The target is a bacterial DUF4253 domain-containing protein, possibly just one domain of it.

Target sequence: MINLEVIKHYQTNGINCDVTTKDVINKLQDWDRRFGVTISDVEHDQVTVYFQTLPDNLQELAIEIYDFCPDVIDQGYGCMDDMLSMMSESSQEINEEIRALLEGVDMDNPDFGLQILANVLKIEQKVSLWWD

The site is a methionine-rich helical surface bordered by polar, often acidic residues. The design is an 87-residue helical minibinder.

Starting sequence: MLRLIRRVLRAFAEVYEARYEKHHDALDRLMYEFAESTLEIVERIADGDPSDETMESLERRLEVLEKMSPKPFRHALREALERFERR

Backbone model:
Amino acid sequence: MINLEVIKHYQTNGINCDVTTKDVINKLQDWDRRFGVTISDVEHDQVTVYFQTLPDNLQELAIEIYDFCPDVIDQGYGCMDDMLSMMSESSQEINEEIRALLEGVDMDNPDFGLQILANVLKIEQKVSLWWD
Amino acid sequence: MLRLIRRVLRAFAEVYEARYEKHHDALDRLMYEFAESTLEIVERIADGDPSDETMESLERRLEVLEKMSPKPFRHALREALERFERR
């Protein structure tokens, strides 16, 4: 089902996180077997993954994603507390899409980024991966 | 300093606006909105004498953007921050 020649062409990897191109291929094949996936926006250090189905436990999938691609949290959803705090200081309203991602999220919990990612999986059914 | 920062922020906002229009990812929309509001801070500084509070607000925003940005923008943002910290 999944065509990974584009991953081989770009040699997509997370070299700074010890994630090789073979590791990327193996993970995408595993996710395709489990969930059915397609990919887009492939570069040397990024790929977007779309899930046809999702598991019942989205927190476990979010943790699996974080272990595979730490930057999704460390440079992404885990930075949202700072961004939202600064926007609040400027009296900037939070748009409705972000409010949906924050549903049930405890922003004071150090794992808030994983909670947001679980909501992203539920609502958007995809994740953009990148390795810095 | 402000010219570099303005140029980088405009390019950043354009990229994330295009990403959002293509994919409708909420985070891309947030990145766009954050960049646009940061540009408003830049223009406030350019239009008058900046207060320490306004300068600190810009600095904190640039630090978050640097942390979250793709590599091409990160290098430009880091250069802007280094110049800003030497002000």

All structures and outcomes here are computed, and none has been checked by experiment. Each step mutates the incumbent, the best design so far, and its mutations are kept only if the variant outperforms it. Mutated residues belong to the binder, and their contact partners to the target.

## Step 1

What comes of Y to H at position 20, R to Q at 61 and R to H at 74? Y20 hydrogen-bonds to E97, R61 to M86 and S90, and R74 pairs with D132.

Prediction: The variant underperforms badly in silico. H20 keeps its hydrogen bond, but both arginines' polar links vanish, a plausible cause.

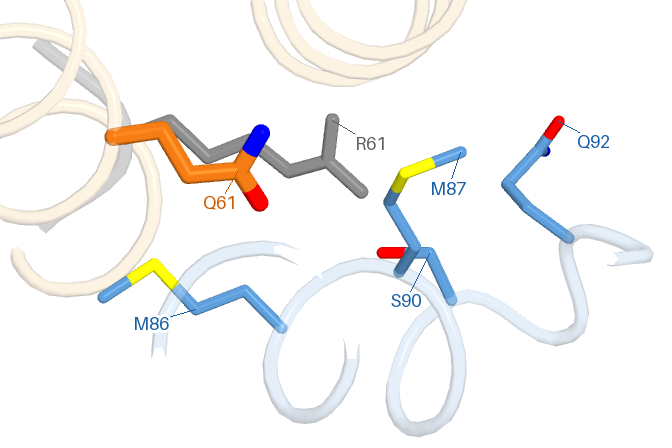
R to Q at position 61, old side chain gray and new orange, with target M86 and S90 in blue. Only one of the repeated predictions is pictured each time, with dashes for its possible hydrogen bonds; a bond that most other predictions lack is treated as absent in the text.

## Step 2

What about K to S at position 22, L to G at 27 and R to Y at 61? K22 pairs with D41, L27 touches Y77 and M80, and R61 bonds to M86 and S90.

Prediction: It falls far behind, with no reliable docking arrangement to show which mutation is responsible.

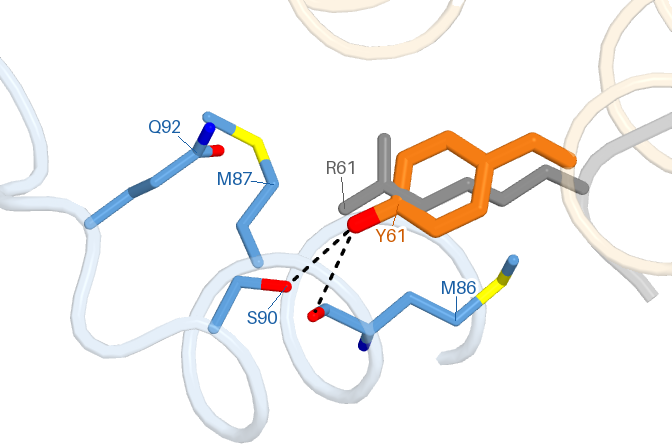
R to Y at position 61, near target M86 and S90.

## Step 3

E33 hydrogen-bonds to Q92 and N95, while M68 rests on G76, C79 and M83. What follows from E to M at position 33 and M to H at 68?

Prediction: This pair underperforms by a wide margin. M33 touches only M87 and H68 only C79, suggesting costs in both hydrogen bonding and packing.

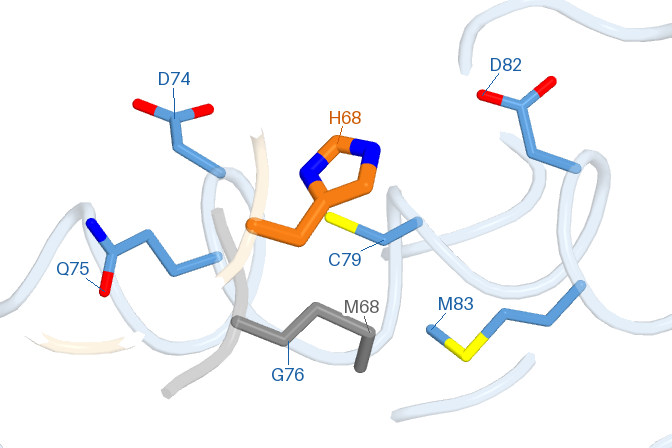
M to H at position 68, near target G76, C79 and M83.

## Step 4

How do L to Y at position 30 and M to L at 68 fare? L30 nestles among M80, M83, M87 and I98, and M68 covers G76, C79 and M83.

Prediction: They underperform. Y30 adds L84 and L68 trades G76 for Q75, but binder L27 loses M80. Tyrosine may crowd this nonpolar patch.

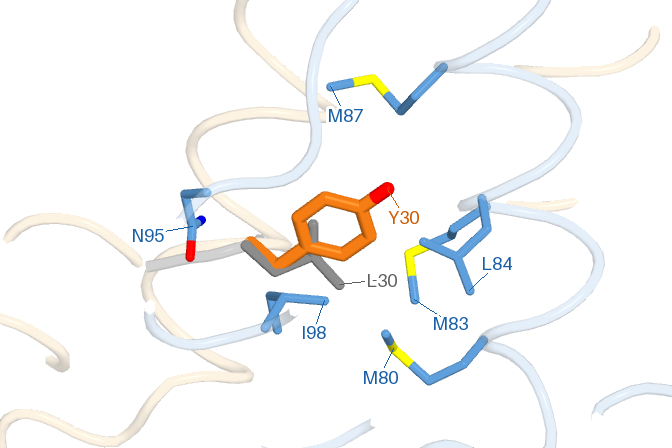
L to Y at position 30, near target M80, L84 and I98.

## Step 5

What happens with L to R at position 30 and F to L at 34? Both original residues lie against the target's methionines.

Prediction: The design underperforms severely and cannot be placed with confidence. Burying arginine's charge is a likely problem, though it is not tested alone.

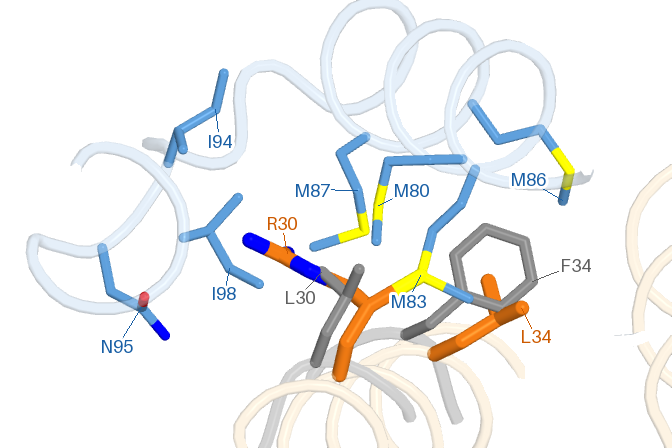
L to R at position 30 and F to L at 34, near target M83 and M87.

## Step 6

What about D to S at position 25, R to K at 74 and F to W at 84? D25, in a loop, pairs with K126 but lies near E124. R74 pairs with D132, and F84 has no lasting contact.

Prediction: The variant outperforms in silico and becomes the incumbent. S25 gives up the salt bridge but probably relieves repulsion from E124. K74 keeps D132 and adds a hydrogen bond to Q75, while W84 stays off the interface. No single mutation can be credited.

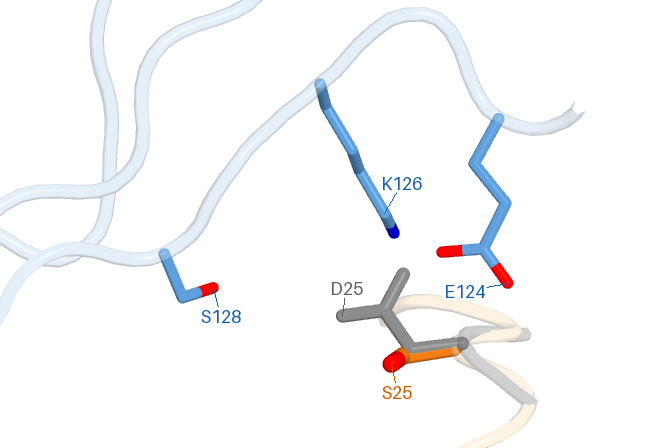
D to S at position 25, near target E124 and K126.

## Step 7

A26 touches E97, L101 and E124, R29 pairs with E96 and E97, and F34 meets methionines. What of A to D at position 26, R to G at 29 and F to M at 34?

Prediction: The combination underperforms. M34 keeps the methionine contacts, but G29 loses both salt bridges and D26 sits near E124, probably a poor match for this acidic edge.

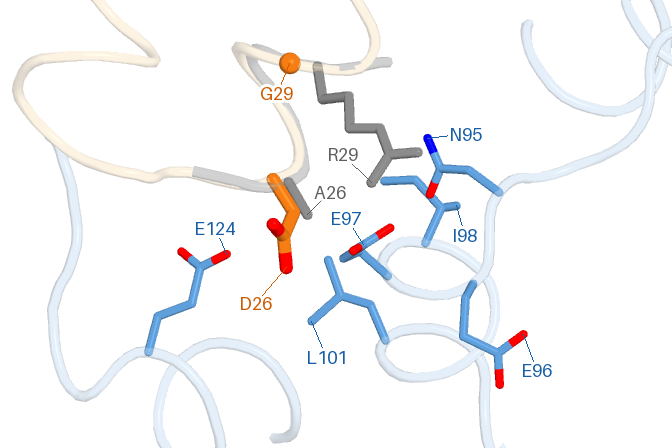
A to D at position 26 and R to G at 29, near target E96, E97 and E124.

## Step 8

How do L to S at position 27 and S to N at 69 compare? L27 leans on Y77 and M80, and S69 grazes Q75.

Prediction: They trail the incumbent by a long way. N69 hydrogen-bonds to Q75, but S27 retains only Y77, so lost nonpolar bulk may be to blame.

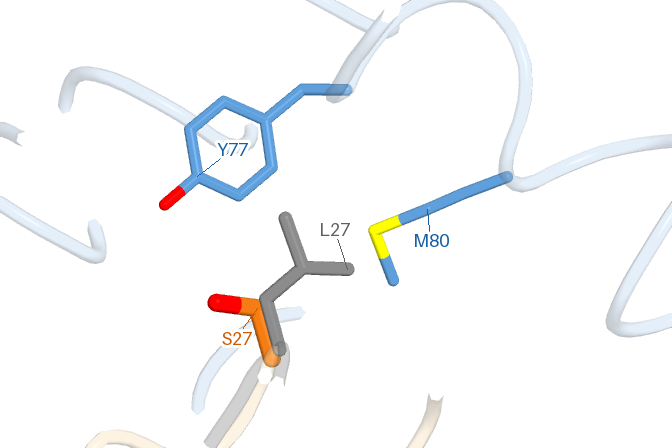
L to S at position 27, near target Y77 and M80.

## Step 9

What follows from Y to F at position 16, A to L at 26 and R to H at 61? Y16 has no steady partner, A26 touches E97, L101 and E124, and R61 bonds to M86 and S90.

Prediction: This design underperforms. F16 stays uninvolved and L26 adds I98, but H61 loses arginine's hydrogen bonds, perhaps for lack of reach.

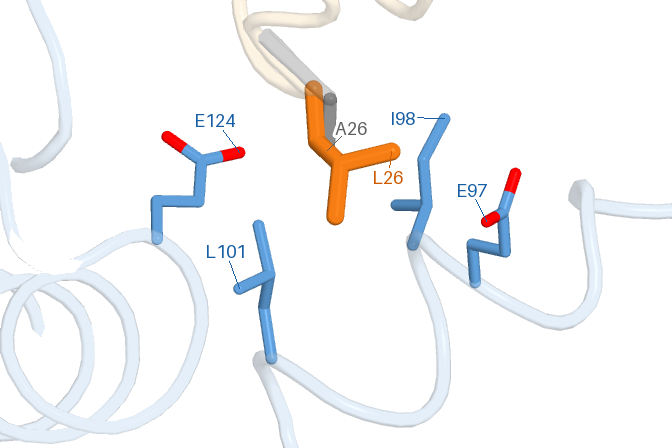
A to L at position 26, near target E97, I98 and L101.

## Step 10

What about L to A at position 27, F to M at 34 and R to V at 61? All three original residues touch methionines, and R61 also bonds to S90.

Prediction: Performance drops steeply, and no dependable pose emerges to explain why.

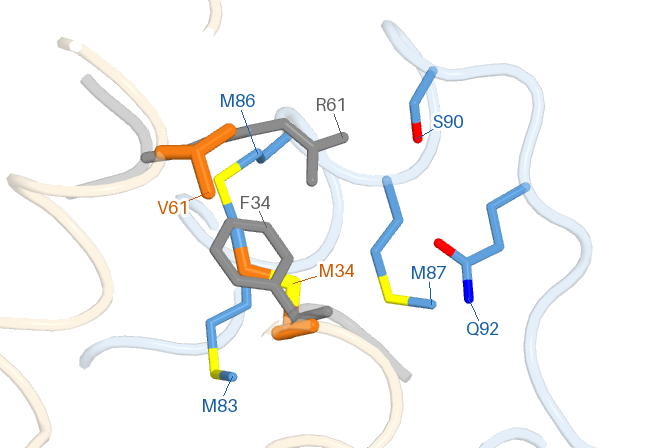
F to M at position 34 and R to V at 61, near target M86 and S90.

## Step 11

A26 sits against E97 and L101, and E33 bonds to Q92 and N95. What do A to L at position 26 and E to L at 33 bring?

Prediction: They underperform in silico. L26 gains no partners, and L33 only brushes the target. The missing hydrogen bonds may contribute.

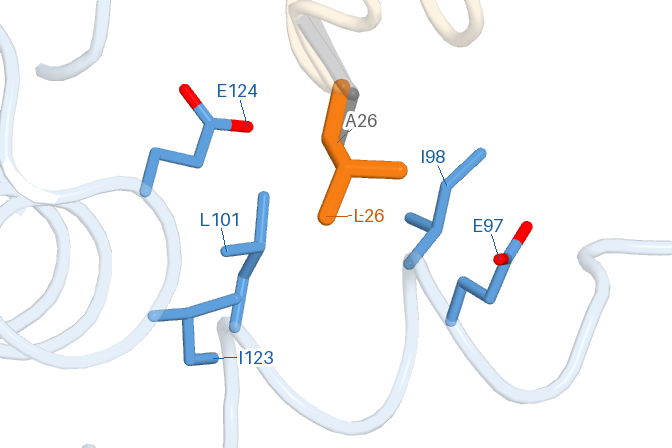
A to L at position 26, near target E97 and L101.

## Step 12

What happens with F to L at position 34 and R to M at 60? F34 covers M83, M86 and M87, while R60 touches M86 and pairs with E89.

Prediction: The variant underperforms. L34 loses M87 and M60 disengages, and new links from binder S57 and R61 to E89 apparently fail to compensate.

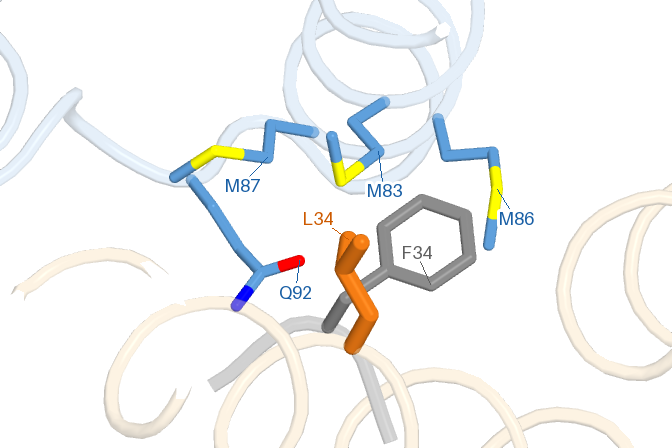
F to L at position 34, near target M83, M86 and M87.

## Step 13

How about K to A at position 22, E to D at 33 and F to V at 34? K22 pairs with D41, E33 bonds to Q92 and N95, and F34 touches three methionines.

Prediction: It roughly ties the incumbent. A22 loses its salt bridge, but D33 keeps the Q92 bond and V34 all three methionines. New binder links to E89 may offset the losses.

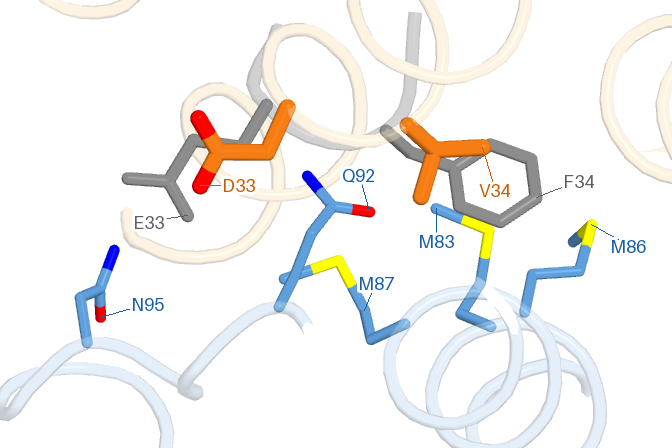
F to V at position 34 and E to D at 33, near target M87 and Q92.

## Step 14

K22 pairs with D41, and K74 engages Q75 and D132. What comes of K to R at position 22 and K to A at 74?

Prediction: This pair underperforms. R22 preserves its salt bridge whereas A74 loses both partners, making position 74 the likelier cause.

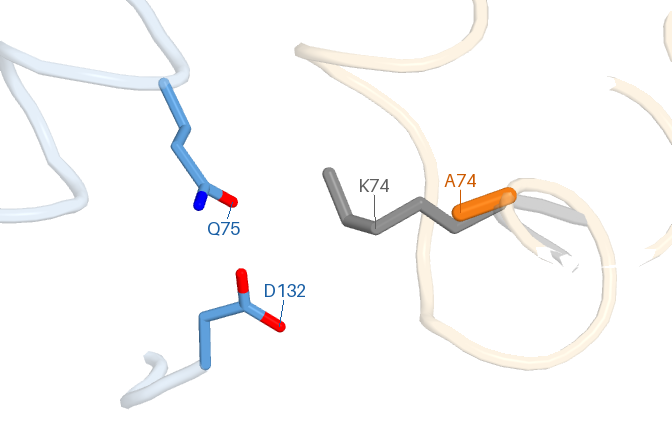
K to A at position 74, near target Q75 and D132.

## Step 15

How do S to G at position 37 and V to L at 64 fare? S37 hydrogen-bonds to Q92, and V64 touches M83 and M86.

Prediction: They outperform in silico, and both join the incumbent. L64 extends its packing to C79 and D82, plausibly filling spare room. G37 loses its bond to Q92, but binder R61 gains one.

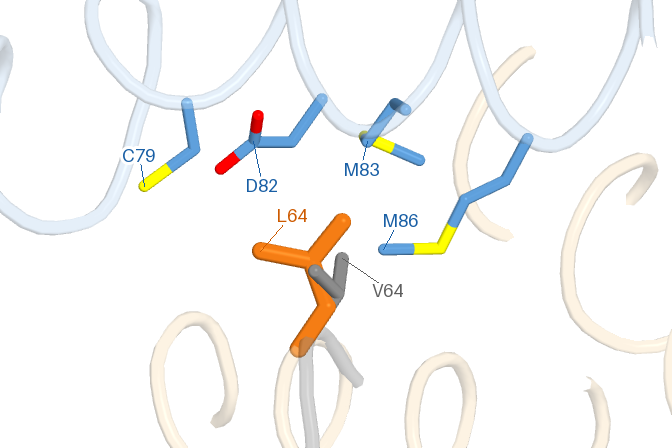
V to L at position 64, near target C79, D82, M83 and M86.

## Step 16

What about K to R at position 22 and L to F at 27? K22 pairs with D41, and L27 now touches only Y77.

Prediction: The result is about level. R22 keeps D41, and F27 adds G76 and M80 without evident benefit.

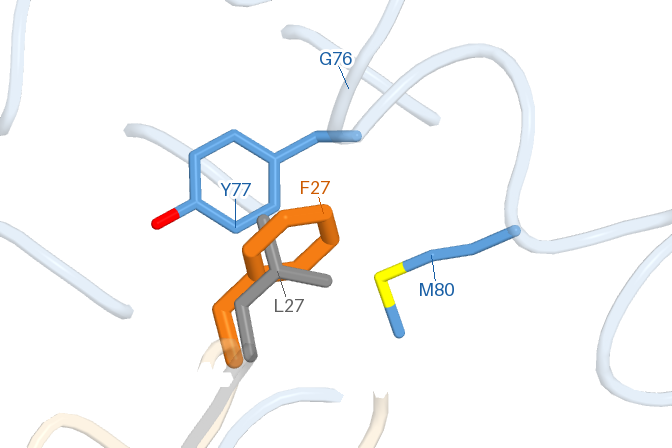
L to F at position 27, near target G76, Y77 and M80.

## Step 17

What if L to F at position 27 accompanies E to G at 40? L27 rests on Y77, and E40 has no persistent partner.

Prediction: Little changes, so the incumbent stays. F27 again reaches G76 and M80, and G40 remains uninvolved. Leucine may already supply enough bulk.

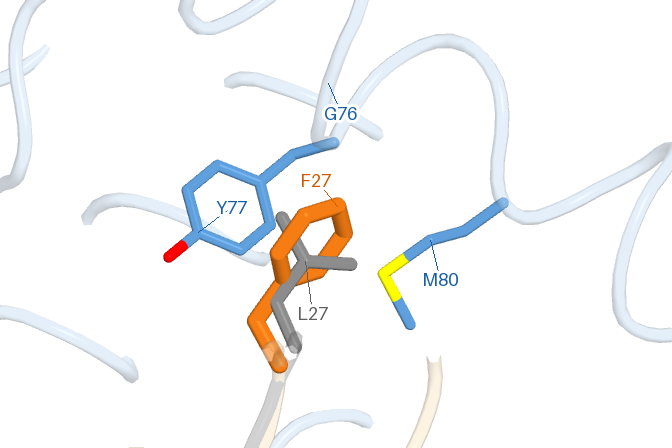
L to F at position 27, beside target G76, Y77 and M80.

## What does this target want from a binder?

The best design carries the mutations of steps 6 and 15: S25, G37, L64, K74 and W84.

Final sequence: MLRLIRRVLRAFAEVYEARYEKHHSALDRLMYEFAEGTLEIVERIADGDPSDETMESLERRLELLEKMSPKPFKHALREALERWERR

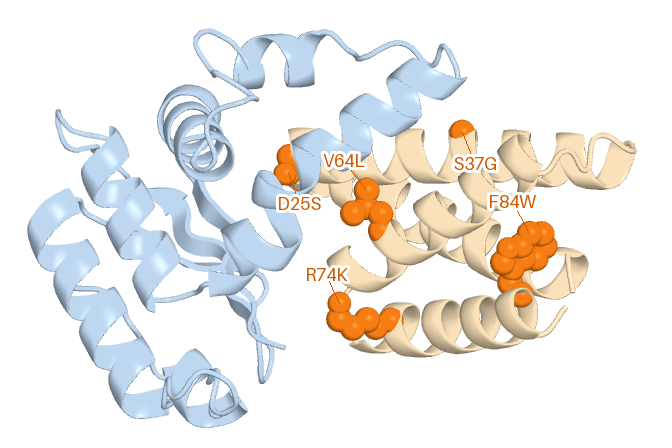
The final complex, target pale blue and binder pale orange, with side chains changed from the start as orange spheres.

The predictions favor a nonpolar binder face, built from positions 27, 30, 31, 34, 64 and 68, against the target's methionine-rich helix. Leucine suits 30 and 64, and methionine suits 68. Position 27 accepts leucine or phenylalanine, and 34 accepts phenylalanine or, in one combination, valine.

Around that face, they favor binder arginines at 29, 60 and 61, facing target E96 and E97, E89, and S90 respectively. They also favor an acidic hydrogen-bonding residue at 33, lysine at 74 for target Q75 and D132, and small uncharged residues at 25 and 26 near target E124. The salt bridge from position 22 appears dispensable.

Designs fare worse in silico when they shrink position 27, put arginine or tyrosine at 30, or strip the polar contacts from 29, 33, 60, 61 or 74. Because the mutations come in groups, each of these preferences is an inference.